# Substitutions in a minibinder against a Cytophagales transposase protein

The target was the Transposase IS110-like N-terminal domain-containing protein from Cytophagales.

Target sequence: MSITTLLKYVVGIDIAKDSFVACFGSLDAHQRVRSSKPATFANDLPGFAALLRWVTAQCTATAPLWFVVEATGVYYEELAYFLADQQQQLSVLLPNKVKHFAQSTEQKSKTDQLDARLLCRLGLERALPAWAPPTPALRRLRVLERERQVPPSRGHG

Starting binder: DDEDRAFLRFLELMREFAEDNPSLTDEEAIAEFKKIMAGLGVKGNPQQYKNFFMNFFRRLQAQ

Computed backbone of the complex, before any changes:
Amino acid sequence: MSITTLLKYVVGIDIAKDSFVACFGSLDAHQRVRSSKPATFANDLPGFAALLRWVTAQCTATAPLWFVVEATGVYYEELAYFLADQQQQLSVLLPNKVKHFAQSTEQKSKTDQLDARLLCRLGLERALPAWAPPTPALRRLRVLERERQVPPSRGHG
Amino acid sequence: DDEDRAFLRFLELMREFAEDNPSLTDEEAIAEFKKIMAGLGVKGNPQQYKNFFMNFFRRLQAQ
Repeated sequence: MSITTLLKYVVGIDIAKDSFVACFGSLDAHQRVRSSKPATFANDLPGFAALLRWVTAQCTATAPLWFVVEATGVYYEELAYFLADQQQQLSVLLPNKVKHFAQSTEQKSKTDQLDARLLCRLGLERALPAWAPPTPALRRLRVLERERQVPPSRGHG
Repeated sequence: DDEDRAFLRFLELMREFAEDNPSLTDEEAIAEFKKIMAGLGVKGNPQQYKNFFMNFFRRLQAQ
């Protein structure tokens, strides 16, 4: 007998330029939504690794896992490509969709911490379309466009 | 950090192993994960890593 059959896990992620906040949550067969305390990670490859390590430590049972991010500027793209490369399921939401969901839940957000929890809840309560990465050629073009506009980083020992 | 780099290498090796072994059983996956974890110094519960990789295995079998 299963007391708490899990239907899915969701990671809601609020992206900024140099960091992101993640909230891990679960939905059970009784339609209960539960979420973790938010955690902050660097918006770079080591931070992406730390995120996945943090997520795996919370997967104590087998259930589908979904990531949800808000498309705030372009800062979500590297994480999205990383997650796609790791063959994870991801939804990227437009800010208006997130705002409409927040209004429908009567929840009043005061800070960015609440946005990660809201994205997590949205993914737990809704079926969301999967984000598809651009083709390799399109990814290459986007990278080259960025390199033309951003000076190469300097190495510091 | 070094732990994060080792974990990324672990994920890469697990993905390569799964791609090379499409009929992988759970027991075979856990055994290989333990070997890779030991070689890289990655800590954790092999069962939790298998739980995490369920989406990956399911997608490989979705043909």

All structures and binding changes were computed, and none was checked by measurement.

## Step 1

The binder received histidine in place of Arg15, isoleucine in place of Gln48 and Arg58, and lysine in place of Tyr49. Predicted affinity fell sharply. Arg15 had hydrogen-bonded to target Gln86, Gln48 to the target's Ala57 backbone, and Tyr49 had rested against target Thr56. Isoleucine's side chain cannot hydrogen-bond, but the variant could not be placed reliably, leaving the cause open.

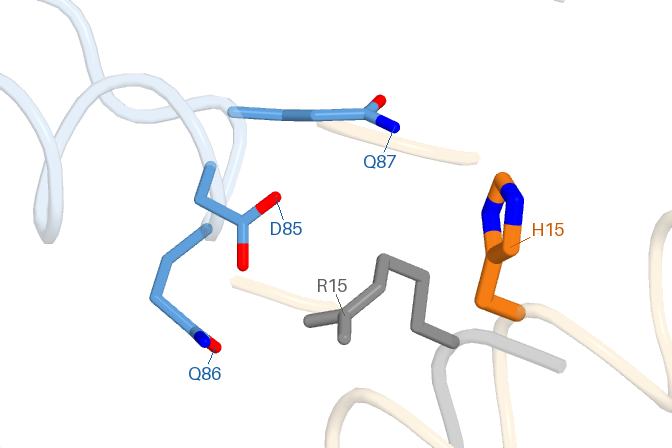
Histidine (orange) in place of binder Arg15 (gray), overlaid on the earlier pose near target Asp85, Gln86 and Gln87 (blue). Dashes in these pictures mark polar contacts in a single prediction; the text goes by what most predictions agree on, which may be fewer bonds.

## Step 2

Alanine in place of Leu11, with lysine in place of Tyr49, was predicted to be strongly deleterious. No dependable pose emerged. Shortening Leu11 may have left a gap beside target Gln86, while lysine lacks the flat ring that had met target Thr56.

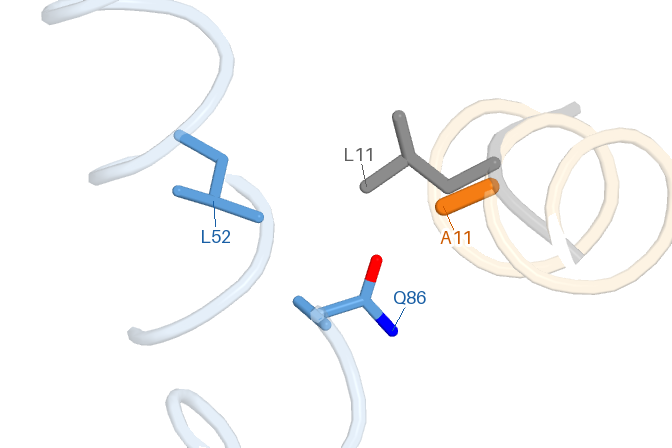
Alanine in place of binder Leu11, with target Leu52 and Gln86.

## Step 3

Aspartate in place of Glu3 and alanine in place of Arg59 came out behind in the prediction. Glu3 had only grazed target Arg53, and Arg59 target Gln87 and Gln89. Such faint contacts did not explain the loss, and the variant's position was uncertain.

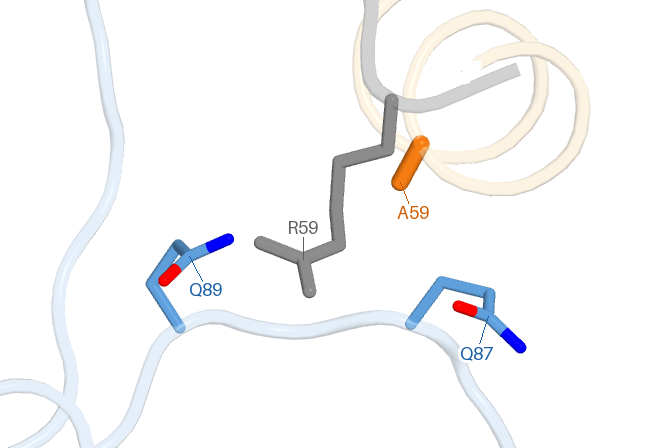
Alanine in place of binder Arg59, with target Gln87 and Gln89.

## Step 4

With methionine in place of Phe7 and glutamate in place of Gly39, predicted affinity decreased steeply. Phe7 had lain against target Ala49, Leu52 and Arg53. Gly39, in the binder's second helix, made no lasting contact, though a charge there might have disturbed the fold. Without a reliable pose, neither could be singled out.

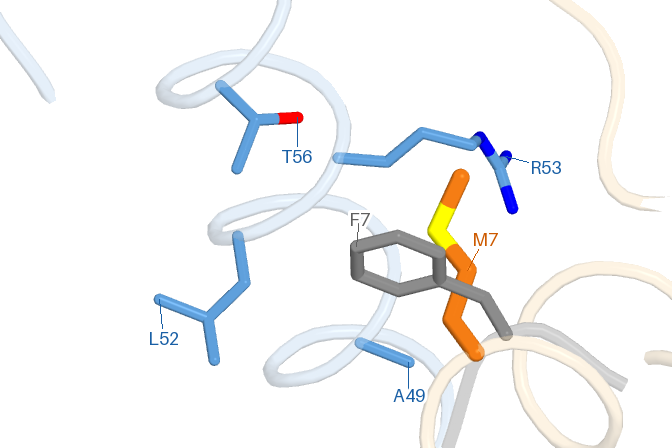
Methionine in place of binder Phe7, overlaid on the earlier pose near target Ala49, Leu52, Arg53 and Thr56.

## Step 5

Serine in place of Thr25 and asparagine in place of Gln48 were predicted to boost binding. The shorter amide kept the hydrogen bond to the target's Ala57 backbone and settled against its Cys59 and Thr60, plausibly a closer fit. Loop position 25 stayed off the interface, though its contribution was not isolated. Both substitutions entered the baseline.

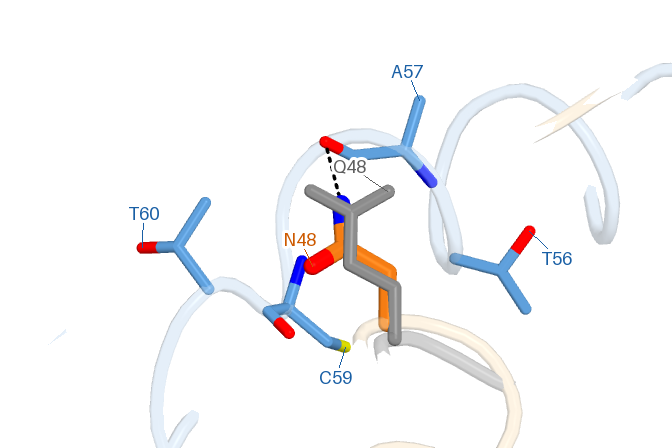
Asparagine in place of binder Gln48, with target Thr56, Ala57, Cys59 and Thr60.

## Step 6

Tryptophan in place of Phe7, plus glutamine in place of Arg15, came out far behind the new baseline in the prediction. The larger ring may have crowded target Leu52 and Arg53, where Phe7 had sat. Arg15 had by then only brushed target Asp85 through Gln87. The modelled placement was unreliable.

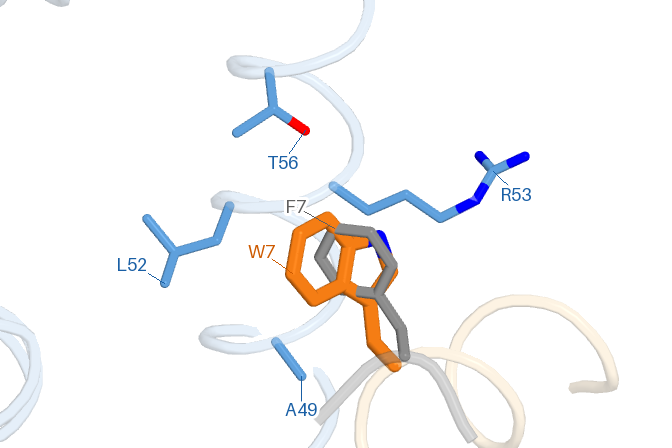
Tryptophan in place of binder Phe7, with target Ala49, Leu52, Arg53 and Thr56.

## Step 7

Glutamine in place of Phe52 and lysine in place of Asn55 were predicted to diminish binding greatly. The binder's Phe52 had nestled among target Leu52, Val55, Thr56, Leu65 and Gln88, whereas Asn55 was peripheral. No trustworthy pose remained, perhaps because a polar amide suited that largely hydrophobic patch poorly.

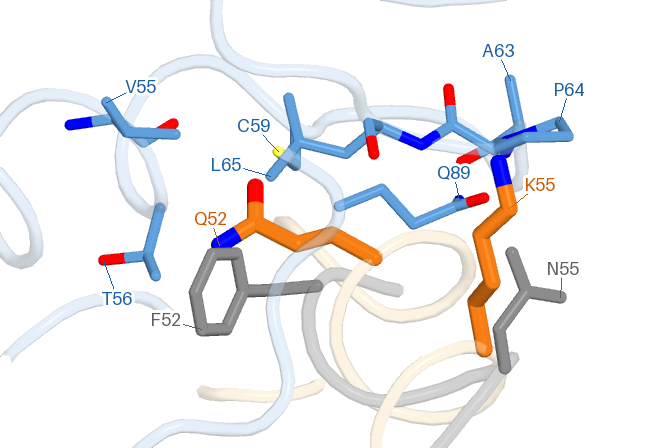
Glutamine and lysine in place of binder Phe52 and Asn55, overlaid on the earlier pose near target Val55, Thr56, Leu65 and neighbors.

## Step 8

Aspartate in place of Glu3, with methionine in place of Phe7, was predicted to be neutral. Asp3 formed a salt bridge with target Arg53, and Met7 covered the ring's old site while also reaching target Ala49. The baseline stayed unchanged. Methionine's acceptance here cast suspicion on Glu39 in step 4.

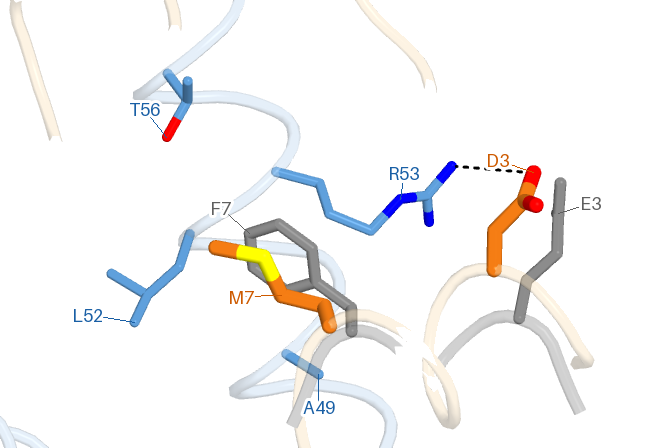
Methionine and aspartate in place of binder Phe7 and Glu3, with target Ala49, Leu52, Arg53 and Thr56.

## Step 9

Predicted affinity fell heavily with valine in place of Leu8 and leucine in place of Phe52. Leu8 had touched target Leu45, Ala49 and Phe82, and Phe52 the patch around target Leu65. Both replacements were hydrophobic but smaller, so underfilling may explain why no clear pose appeared.

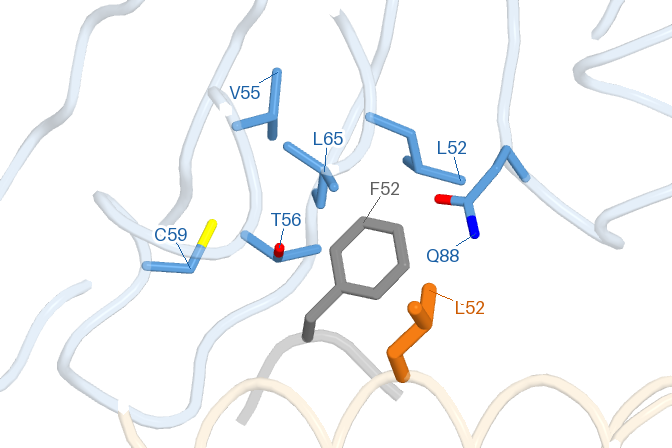
Leucine in place of binder Phe52, with target Leu52, Val55, Thr56, Leu65 and neighbors.

## Step 10

Asparagine in place of Asp4 and isoleucine in place of Leu8 were predicted to be strongly deleterious. Asn4 hydrogen-bonded to target Arg53 and the Pro46 backbone, but the salt bridge to Arg53 was gone. Ile8, branched nearer its backbone, kept target Ala49 and lost Leu45 and Phe82. New contacts around target Asp85 through Gln87 apparently did not compensate.

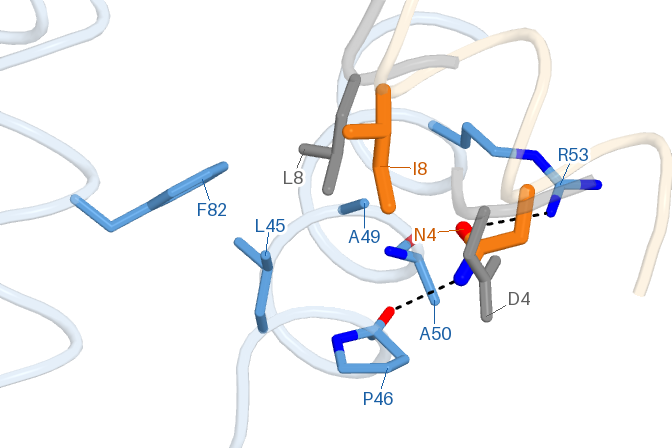
Asparagine and isoleucine in place of binder Asp4 and Leu8, with target Leu45, Ala49, Arg53, Phe82 and neighbors.

## Step 11

The binder took methionine in place of Phe7, asparagine in place of Arg15, leucine in place of Lys50 and alanine in place of Leu60. Predicted affinity rose substantially. Asn15 hydrogen-bonded to target Gln86, which arginine had only skimmed in the baseline, while Met7 preserved contact with target Leu52 and Arg53. Leu50 and Ala60 made no persistent target contact. The amide pairing may have helped, but credit could not be divided. All four joined the baseline.

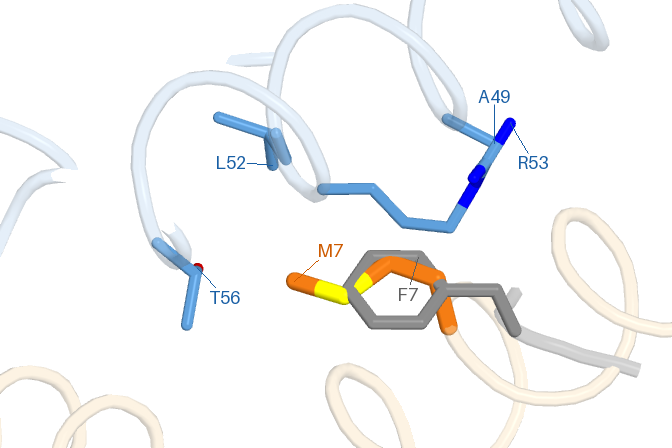
Methionine in place of binder Phe7, with target Ala49, Leu52, Arg53 and Thr56.

## Step 12

Aspartate in place of Glu3 and glutamate in place of Asn51 came out far behind in the prediction, with no settled pose. Asn51 had hydrogen-bonded to target Thr62 and the Cys59 and Thr60 backbone. Glutamate is longer and cannot donate such bonds, making it the likelier culprit, although Glu3 had also held a salt bridge to target Arg53.

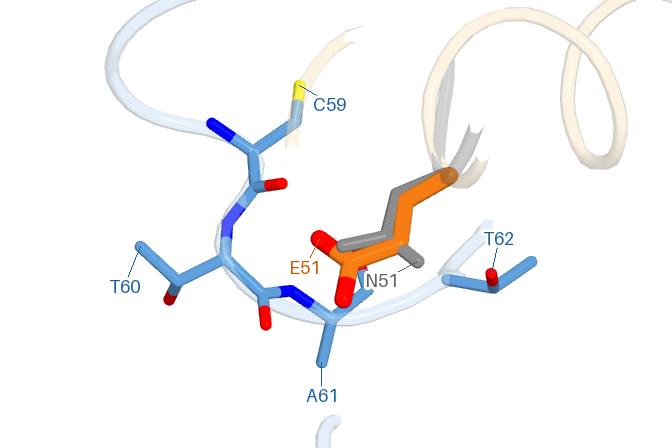
Glutamate in place of binder Asn51, overlaid on the earlier pose near target Cys59 through Thr62.

## Step 13

Lysine in place of both Asp4 and Leu11 was predicted to diminish binding severely. The complex could not be modelled convincingly. Lys4 would presumably repel target Arg53, formerly a salt-bridge partner, and Lys11 would bring charge to leucine's spot against target Leu52 and Gln86.

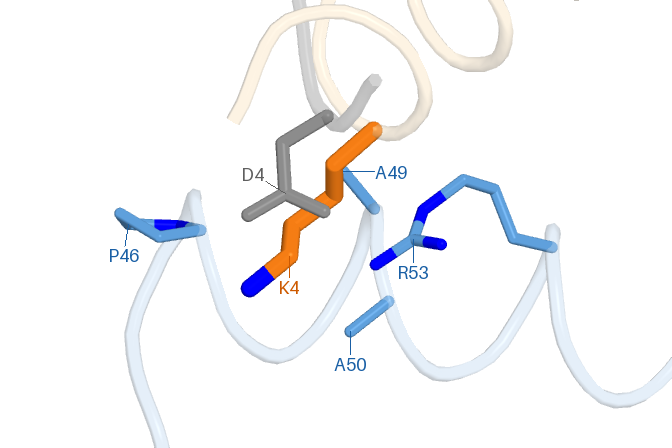
Lysine in place of binder Asp4, overlaid on the earlier pose near target Pro46, Ala49, Ala50 and Arg53.

## Step 14

With aspartate in place of Met7 and leucine in place of Tyr49, predicted affinity decreased sharply and the pose became uncertain. Despite the nearby target Arg53, a short acid probably could not replace methionine's nonpolar contact with target Leu52. Losing the ring beside target Thr56 may also have mattered.

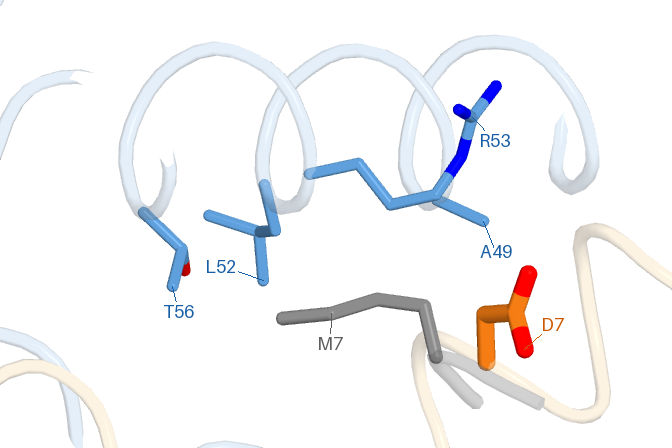
Aspartate in place of binder Met7, overlaid on the earlier pose near target Ala49, Leu52, Arg53 and Thr56.

## Step 15

Alanine in place of Phe52, alongside aspartate in place of Arg58, was predicted to be highly deleterious. Phe52 had leaned on target Leu65, while Arg58 scarcely reached target Thr62. No firm placement emerged, as in the earlier variants lacking this phenylalanine.

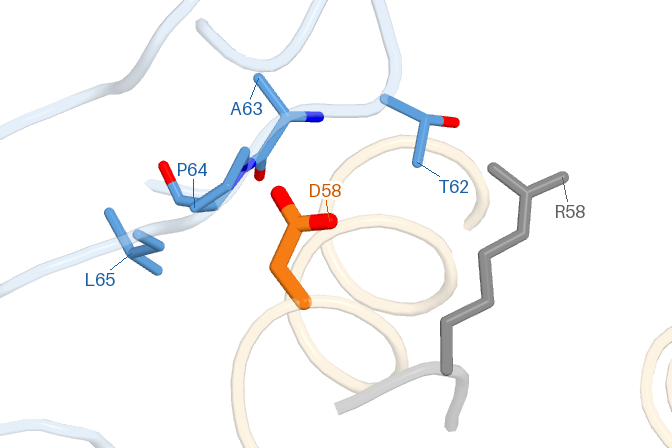
Aspartate in place of binder Arg58, overlaid on the earlier pose near target Thr62 through Leu65.

## Step 16

Predicted affinity fell steeply with alanine in place of Glu3 and aspartate in place of Asn48. Alanine could not keep the salt bridge to target Arg53, and aspartate lacks the amide donor that probably engaged the target's Ala57 backbone. These remained inferences, since the pose was unresolved.

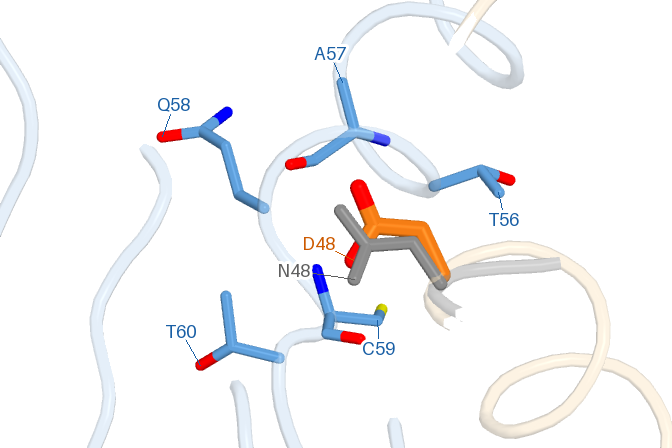
Aspartate in place of binder Asn48, overlaid on the earlier pose near target Thr56 through Thr60.

## Step 17

With aspartate in place of Glu3 and arginine in place of Asn55, predicted affinity increased. Asn55 had simply touched target Ala63 and Pro64; arginine hydrogen-bonded to the target's Ala61 and Ala63 backbone and lay against Leu65. Asp3 stayed beside target Arg53 without the salt bridge. Arginine's reach and hydrogen-bond donors therefore seemed the likelier source of the gain. Both substitutions were kept.

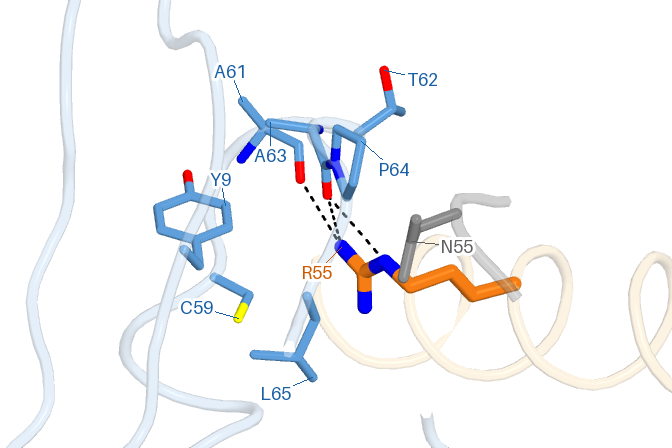
Arginine in place of binder Asn55, with target Tyr9, Cys59 and Ala61 through Leu65.

## The resulting design and the target's preferences

The best design combined steps 5, 11 and 17. It came out far ahead of the start in the prediction, with a confidently modelled interface.

Final binder: DDDDRAMLRFLELMNEFAEDNPSLSDEEAIAEFKKIMAGLGVKGNPQNYLNFFMRFFRRAQAQ

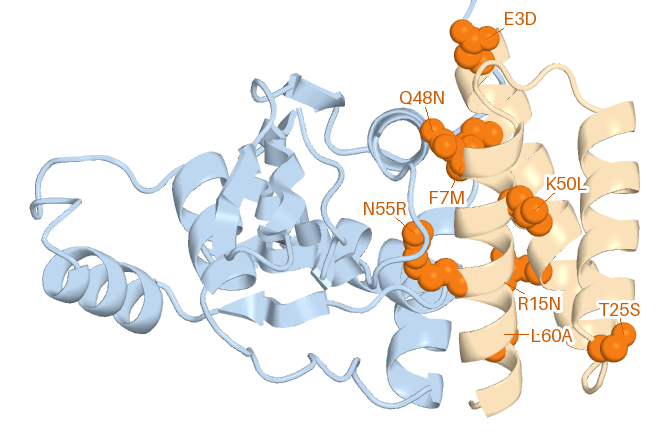
The final complex, with the target pale blue, the binder pale orange and side chains differing from the start as orange spheres.

Since substitutions always came in groups, preferences at single positions remained inferences. On the binder's first helix, the predictions favored Asp4 and an acidic residue at position 3 facing target Arg53. They also favored Met7 or Phe7, Leu8 and Leu11 over the nonpolar surface of target Leu45, Ala49, Leu52 and Phe82, with Asn15 bonding to target Gln86.

On the third helix, they favored aromatic Tyr49 against target Thr56 and Phe52 near target Leu52 and Leu65. Hydrogen-bond donors suited the target backbone from Thr56 to Ala63: Asn48, Arg55 and, in earlier baselines, Asn51. Binder Phe56 and Arg59 completed the interface around target Gln87.

The predictions argued against removing the negative charge at binder position 4, placing acids at 48 or 51, putting charge at 7 or 11, enlarging 7 to tryptophan, shrinking or reshaping the leucines at 8 and 11, and giving up the rings at 49 and 52.